# Mutations in a helical minibinder against a Cytophagales nitrogen fixation protein

The starting design was a 68-residue minibinder that laid two helices against a nitrogen fixation protein from Cytophagales. All structures and outcomes described here were computed, and none was measured.

Target sequence (possibly one domain of the protein): MEKQKYVCPSATNSEGASLFGIVGNDGIVKFLPHLVPLDAELIRAGNNRGNPEARFRYTNTCAENGCRQWTGEKCGVVDKVLNFESQVQEAKAQNCPIMNDCRWYAQDGKRACKVCPLVIADMI

Starting binder sequence: SAYLARLLKELILRPIEVFAEMDDAFEILEEDFDPKVRKKAYRFIRRSDRLIDRLYDEIMEVMRRLNN

A model of the two together, with the target as the first chain:
């Protein structure tokens, strides 16, 4: 069985990434219907304020062991978010353009999707 | 279509600029206590929020057309 490569739904504004969401003023990510591959102009424009991941949602290959959030066997982000005891309601369901390849969905199914739009890079 | 792809990129660049201006307005609220200055910053933030919502809708429409 071939090893499936997964993508991170909360990647950085960098080469190889694609934009797939915009953070609304309420702090909740609104997904786009498909990916917008980043080019140098979009990367530079996003970096203009020094924290583009707080305003936009990106996807790129899951780095697994290369990622600070990797626990040795899985990505730990969804568990961290669910453990915050947040007063924030679960996010409204949205069509996700990366669900079939998503690391968080592969690990936790729709439990991950209910909190994914609430994840802001500064909190993880 | 080359036109739609170019339009999409321009539409995506607009929220980036709006967010930068909103961050400037939030900085004002952190540092300036003059009620007139603060009122202008809040009004700008509210206008910008509505603009972001409209830009999102326009982006969605262009992406739907490209996907067809």
């Amino acid at each position: 069985m071939e090893k499936q490569k997964y993508v991170c739904p909360s990647a950085t504004n960098s080469e190889g990434a694609s934009l797939f969401g915009i953070v609304g003023n309420d702090g909740i990510v609104k997904f786009l219907p498909h990916l917008v591959p980043l080019d140098a102009e979009l990367i530079r424009a996003g970096n203009n304020r020094g924290n583009p991941e707080a305003r936009f949602r990106y996807t790129n290959t899951c780095a697994e062991n290369g990622c600070r959030q990797w626990t040795g066997e899985k990505c730990g982000v969804v568990d961290k978010v669910l453990n915050f005891e947040s007063q924030v309601q679960e996010a409204k369901a949205q069509n996700c353009p990366i669900m079939n390849d998503c690391r968080w969905y592969a690990q936790d199914g729709k439990r991950a999707c209910k909190v994914c739009p609430l994840v802001i890079a500064d909190m993880i | 279509s080359a036109y739609l792809a170019r339009l999409l990129k321009e539409l995506i660049l607009r929220p980036i600029e709006v967010f930068a201006e909103m961050d400037d307005a939030f900085e004002i609220l952190e540092e300036d206590f003059d009620p007139k200055v603060r009122k202008k910053a809040y009004r700008f933030i509210r206008r910008s929020d509505r603009l972001i919502d409209r830009l999102y809708d326009e982006i969605m429409e262009v992406m739907r057309r490209l996907n067809n």

On the binder's first helix, Ile12, Leu13, Pro15, Ile16 and Phe19 covered a largely nonpolar surface that included target Leu19, Ile22, Val36, Leu42, Ala45 and Phe56. Salt bridges flanked this patch, joining binder Lys9 to target Asp39 and Glu41, and binder Asp23 and Asp24 to target Arg55 and Arg49, respectively. The second helix ran from target Asn25 past Lys30 and Phe31 to the loop spanning Leu32 to Val36. All mutations below were in the binder.

## 1. Ile16Val/Phe19Gln

In the first helix, Ile16 touched target Ala45 and Phe56, while Phe19 lay against target Ile22, Arg55 and Phe56. Ile16Val/Phe19Gln was computed to be unfavorable, and the start remained the working design. No reliable bound arrangement emerged. Loss of nonpolar bulk was a plausible cause, though neither mutation was tested alone.

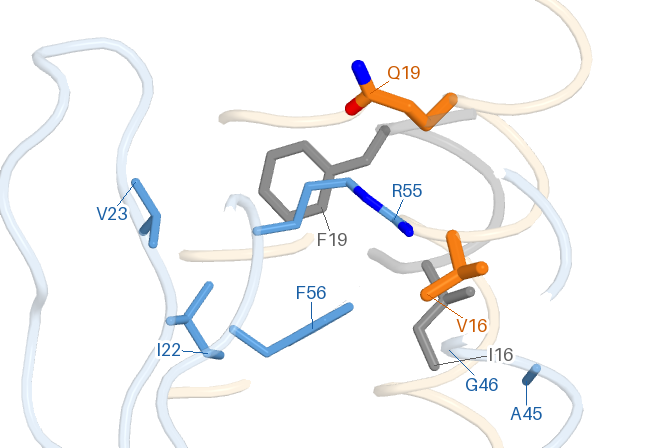
Ile16Val/Phe19Gln near target Ile22, Ala45, Arg55 and Phe56, with old side chains gray, new ones orange and target residues blue. Here and below, any dashes link polar atoms that lie close in one sampled model; the text counts only contacts that most of the models share.

## 2. Pro15Ile/Met63Ser

Pro15, in the first helix, contacted target Phe56; Met63, in the second, contacted target Leu32, Pro33, His34 and Val36. The paired mutation was expected to enhance affinity greatly and entered the working design. Ile15 reached target Ile22 as well as Phe56, and Ser63 touched target Pro33 and hydrogen-bonded to His34. Replacing proline may have steadied the helix while extending its nonpolar face, but the mutations' contributions could not be separated.

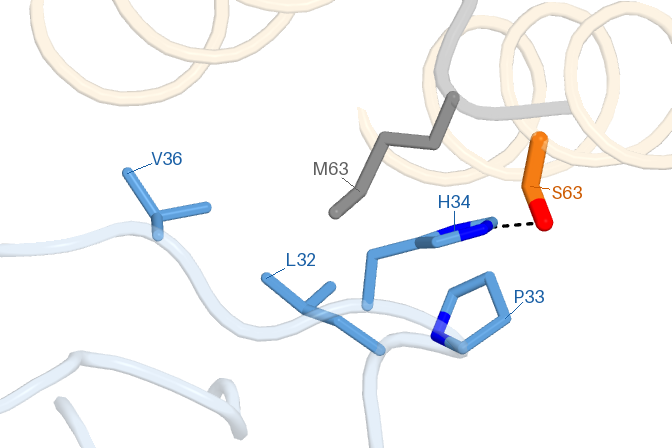
Met63Ser beside target Leu32, Pro33, His34 and Val36.

## 3. Lys9Val

Lys9Val replaced the first-helix lysine that paired with target Asp39 and Glu41 and leaned on Leu42. It was computed to be strongly unfavorable and was discarded. Valine kept only the contact with target Leu42. Binder Arg6 picked up a salt bridge to target Glu41, apparently too little to replace a positive charge seated at the acidic patch.

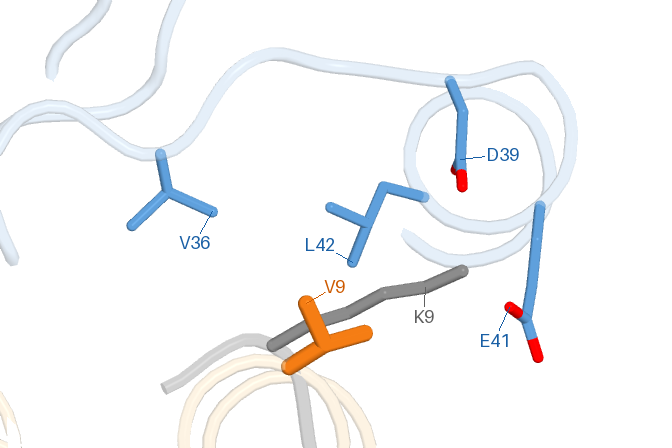
Lys9Val with target Asp39, Glu41 and Leu42.

## 4. Ile59Val

Ile59, in the second helix, rested on target Leu32. Shortening it to valine left predicted affinity essentially unchanged, so isoleucine stayed. Valine still reached target Leu32, suggesting that the extra carbon was dispensable, although nearby contacts shifted and binder Asp53 lost its salt bridge to target Lys30.

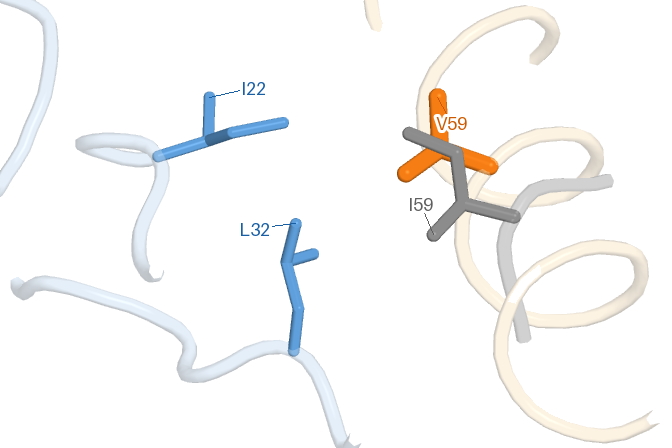
Ile59Val near target Ile22 and Leu32.

## 5. Glu21Phe

First-helix Glu21 had no persistent contact with the target. Glu21Phe was computed to be neutral and was not retained. The ring found no lasting partner either, probably because this position lay outside the binding face.

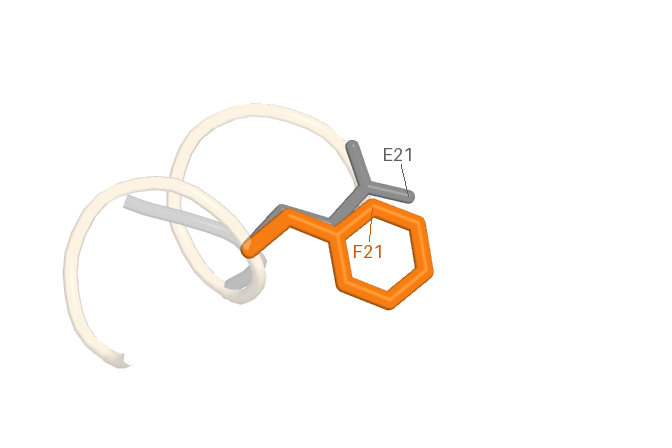
Glu21Phe, with no target residue close enough to be drawn.

## 6. Phe19Glu/Leu66Ser

Phe19 lay against target Ile22, Arg55 and Phe56, and Leu66, late in the second helix, touched target His34. Together the mutations were expected to reduce affinity, and both were dropped. Glu19 formed salt bridges with target Arg49 and Arg55, while binder Asp23 and Asp24 lost their original pairings and Ser66 made no stable contact. The new charge may have merely competed for arginines already engaged, at the expense of nonpolar contact.

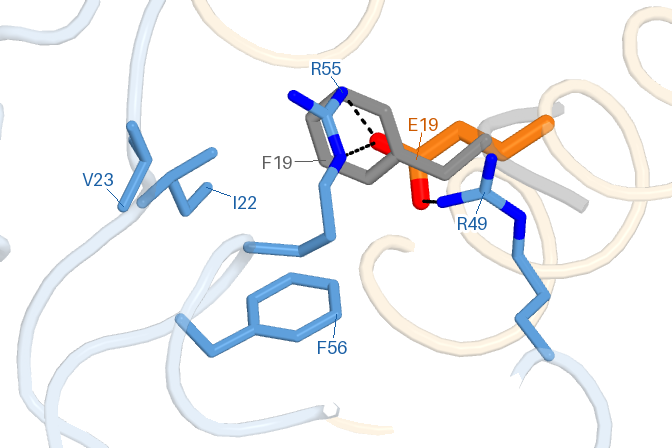
Phe19Glu among target Ile22, Arg49, Arg55 and Phe56.

## 7. Ile16Leu/Leu66Lys

Ile16 sat against target Ala45, Gly46 and Phe56, and Leu66 against target His34. Computed to be strongly unfavorable, this pair was rejected. Leu16 kept the same partners, whereas Lys66 lost hold of target His34. The contacts did not explain so large an effect or show which mutation caused it.

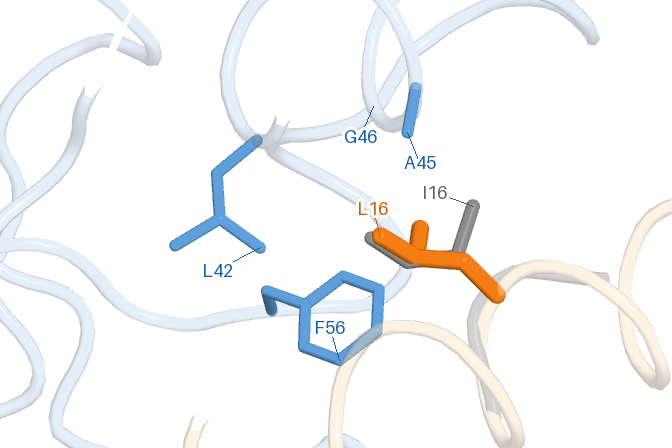
Ile16Leu against target Ala45, Gly46 and Phe56.

## 8. Leu13Ala

Leu13Ala trimmed a first-helix side chain that covered target Glu41 and Leu42. It was expected to reduce affinity sharply, and leucine was kept. Alanine only grazed target Leu42; binder Ile12 also lost that residue, and binder Lys9 lost its salt bridge to target Glu41. Leucine's bulk therefore seemed both to bury the target helix and to support neighboring contacts.

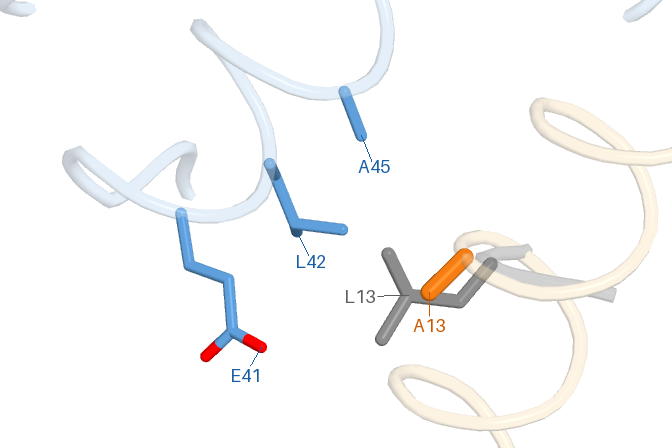
Leu13Ala facing target Glu41, Leu42 and Ala45.

## 9. Ile15Leu/Leu66Gln

Ile15 touched target Ile22 and Phe56, and Leu66 touched target His34. Little change in affinity was expected from this pair, which was not carried forward. Leu15 preserved isoleucine's partners, while Gln66 just brushed target His34. Position 15 appeared to accept either aliphatic shape, and close contact from position 66 seemed unnecessary.

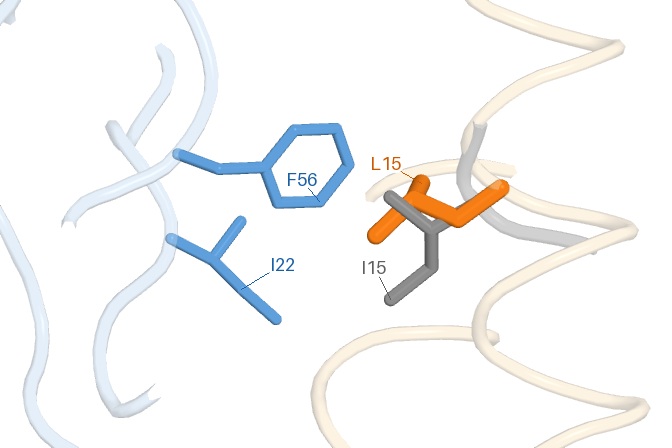
Ile15Leu beside target Ile22 and Phe56.

## 10. Phe19Tyr

Phe19Tyr added a hydroxyl to the ring lying on target Ile22, Arg55 and Phe56. The computed effect was neutral, and phenylalanine remained. Tyrosine kept target Arg55 and Phe56 but exchanged the Ile22 contact for a hydrogen bond to the backbone of target Val23. That bond may only have offset the lost contact and the cost of taking a hydroxyl out of water.

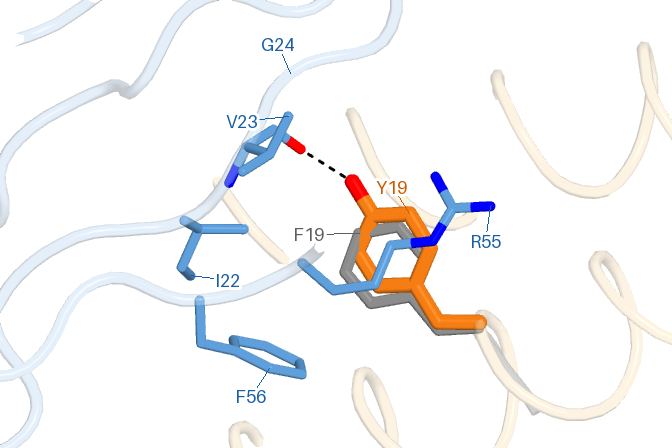
Phe19Tyr with target Ile22, Val23, Arg55 and Phe56.

## 11. Ser63Gln

Ser63 touched target Pro33 and hydrogen-bonded to His34. Ser63Gln was computed to be strongly favorable and joined the working design. Glutamine lay against both residues and hydrogen-bonded to the backbone of target His34. Binder Asn67 and Ile12 also regained contact with target His34 and Val36, respectively. The longer side chain probably suited this loop by covering its surface while bringing an amide to its exposed backbone.

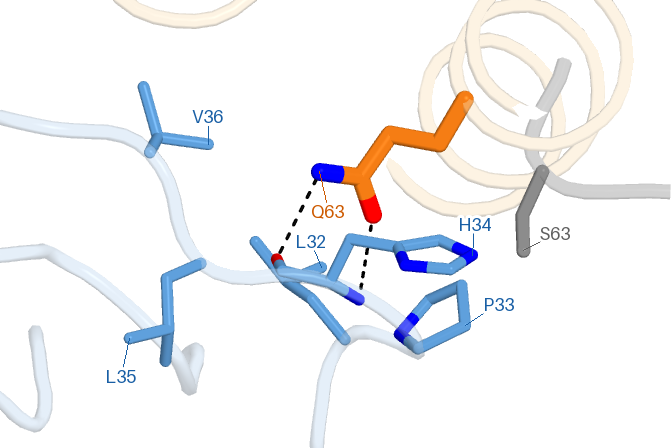
Ser63Gln along the target loop from Leu32 to Val36.

## 12. Met60Phe

Second-helix Met60 rested on target Pro33. With phenylalanine there, expected affinity was about the same, and methionine was retained. The ring also rested on target Pro33, suggesting that either large nonpolar side chain could cover the proline.

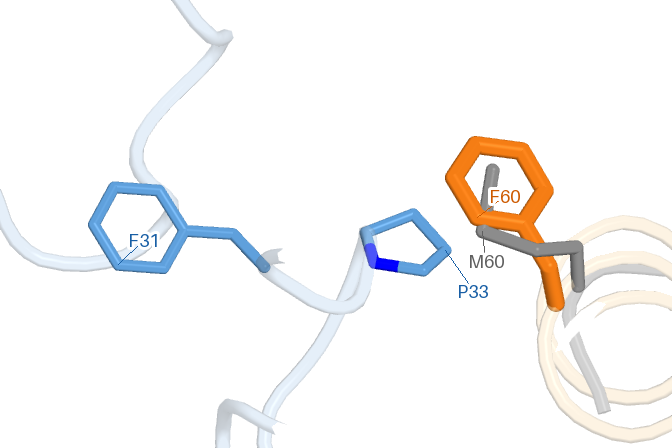
Met60Phe near target Phe31 and Pro33.

## 13. Tyr56Phe

Binder Tyr56, in the second helix, contacted target Lys30 and Leu32 and hydrogen-bonded to the backbone of target Phe31. Removing its hydroxyl was computed to be neutral, leaving the working design unchanged. Phenylalanine lost the bond but kept target Lys30 and Leu32 and added Ile22. The ring apparently mattered more than the hydroxyl.

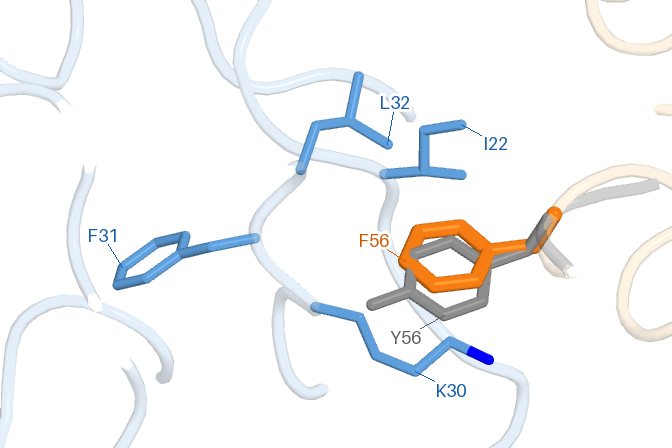
Tyr56Phe among target Ile22, Lys30, Phe31 and Leu32.

## 14. Arg6Gln/Ala20Pro

In the first helix, Arg6 had no lasting target contact, and Ala20 touched target Arg49. The pair was expected to leave affinity much as it was and was not adopted. Gln6 remained unengaged, Pro20 still touched target Arg49, and binder Glu21 gained a salt bridge to that arginine. Proline usually strains a helix, but any such cost seemed small or compensated here.

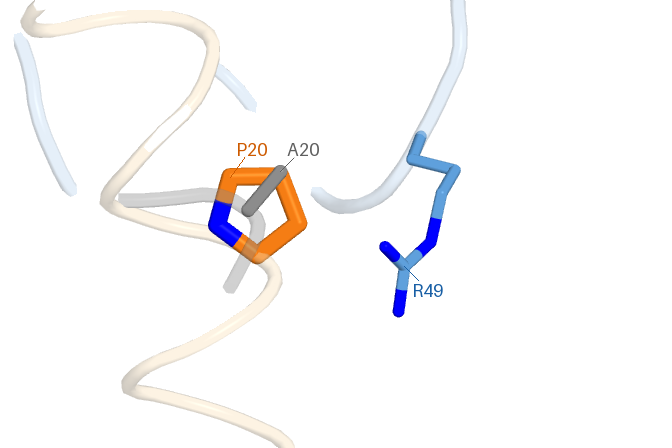
Ala20Pro next to target Arg49.

## 15. Gln63Lys/Asn67Val

Gln63 contacted target Pro33 and His34, including the histidine's backbone, and Asn67 touched the same histidine. This pair was expected to reduce affinity and was set aside. Lys63 still touched target His34 but lost Pro33 and the hydrogen bond, while Val67 had no stable contact. A looser hold on the loop was the likely cause, to which either mutation could have contributed.

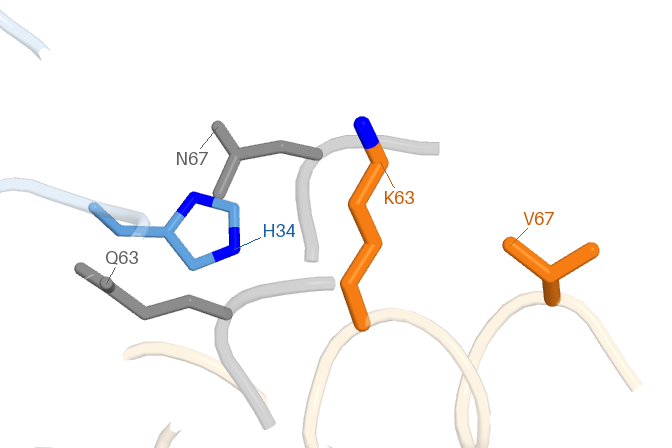
Gln63Lys/Asn67Val near target His34, with the old binder laid onto the new pose.

## 16. Leu8Trp

First-helix Leu8 made only glancing contact with target Val36. Leu8Trp was computed to be strongly unfavorable and was rejected. Tryptophan pressed against target His34 and Val36, but binder Gln63 lost its hydrogen bond to the target backbone. The bulky ring may have crowded the loop and displaced a more valuable interaction.

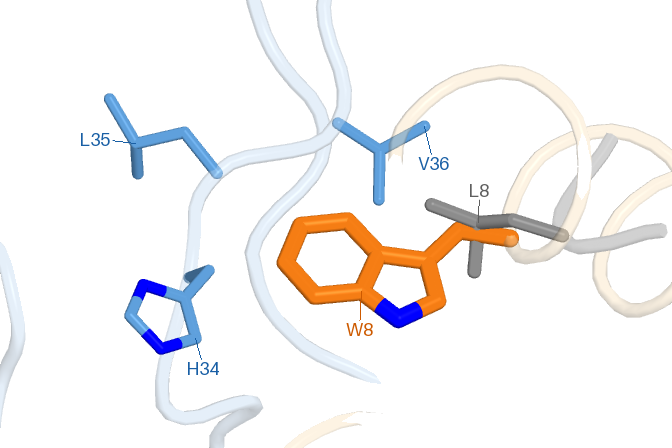
Leu8Trp beside target His34, Leu35 and Val36.

## The final design and the target's preferences

The best design came from trial 11 and differed from the start by Pro15Ile/Met63Gln. Its predicted interface was confident, and its expected affinity was far higher than that of the start.

Final binder sequence: SAYLARLLKELILRIIEVFAEMDDAFEILEEDFDPKVRKKAYRFIRRSDRLIDRLYDEIMEVQRRLNN

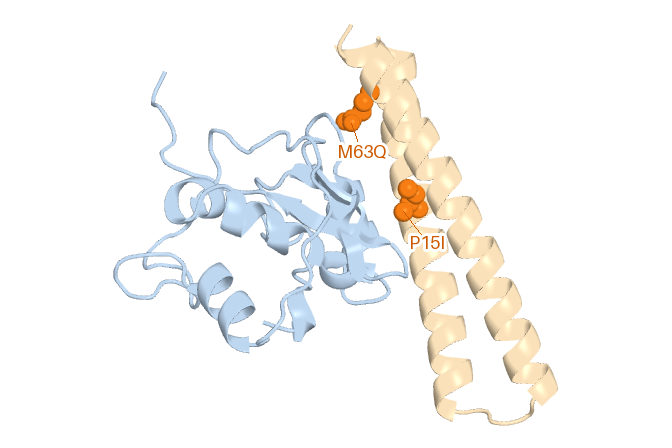
The final complex, with the target pale blue, the binder pale orange and the side chains changed by Pro15Ile/Met63Gln as orange spheres.

On the binder's first helix, the predictions favored a positive charge at position 9 for target Asp39 and Glu41, followed by a nonpolar face: Ile12, a full-sized leucine at 13, isoleucine or leucine at 15, and an aromatic ring at 19. Isoleucine was the safest choice at 16, although its alternatives were tried only alongside other mutations. Binder Asp23 and Asp24, never mutated, paired with the target's arginines.

On the second helix, the predictions favored glutamine at 63 to engage the backbone of target His34. Tyrosine or phenylalanine served at binder position 56, isoleucine or valine at 59, and methionine or phenylalanine at 60. They argued against replacing Lys9 with valine, shrinking Leu13 or placing tryptophan at 8, and, less certainly because the mutations were paired, against glutamine or glutamate at 19 and lysine at 63.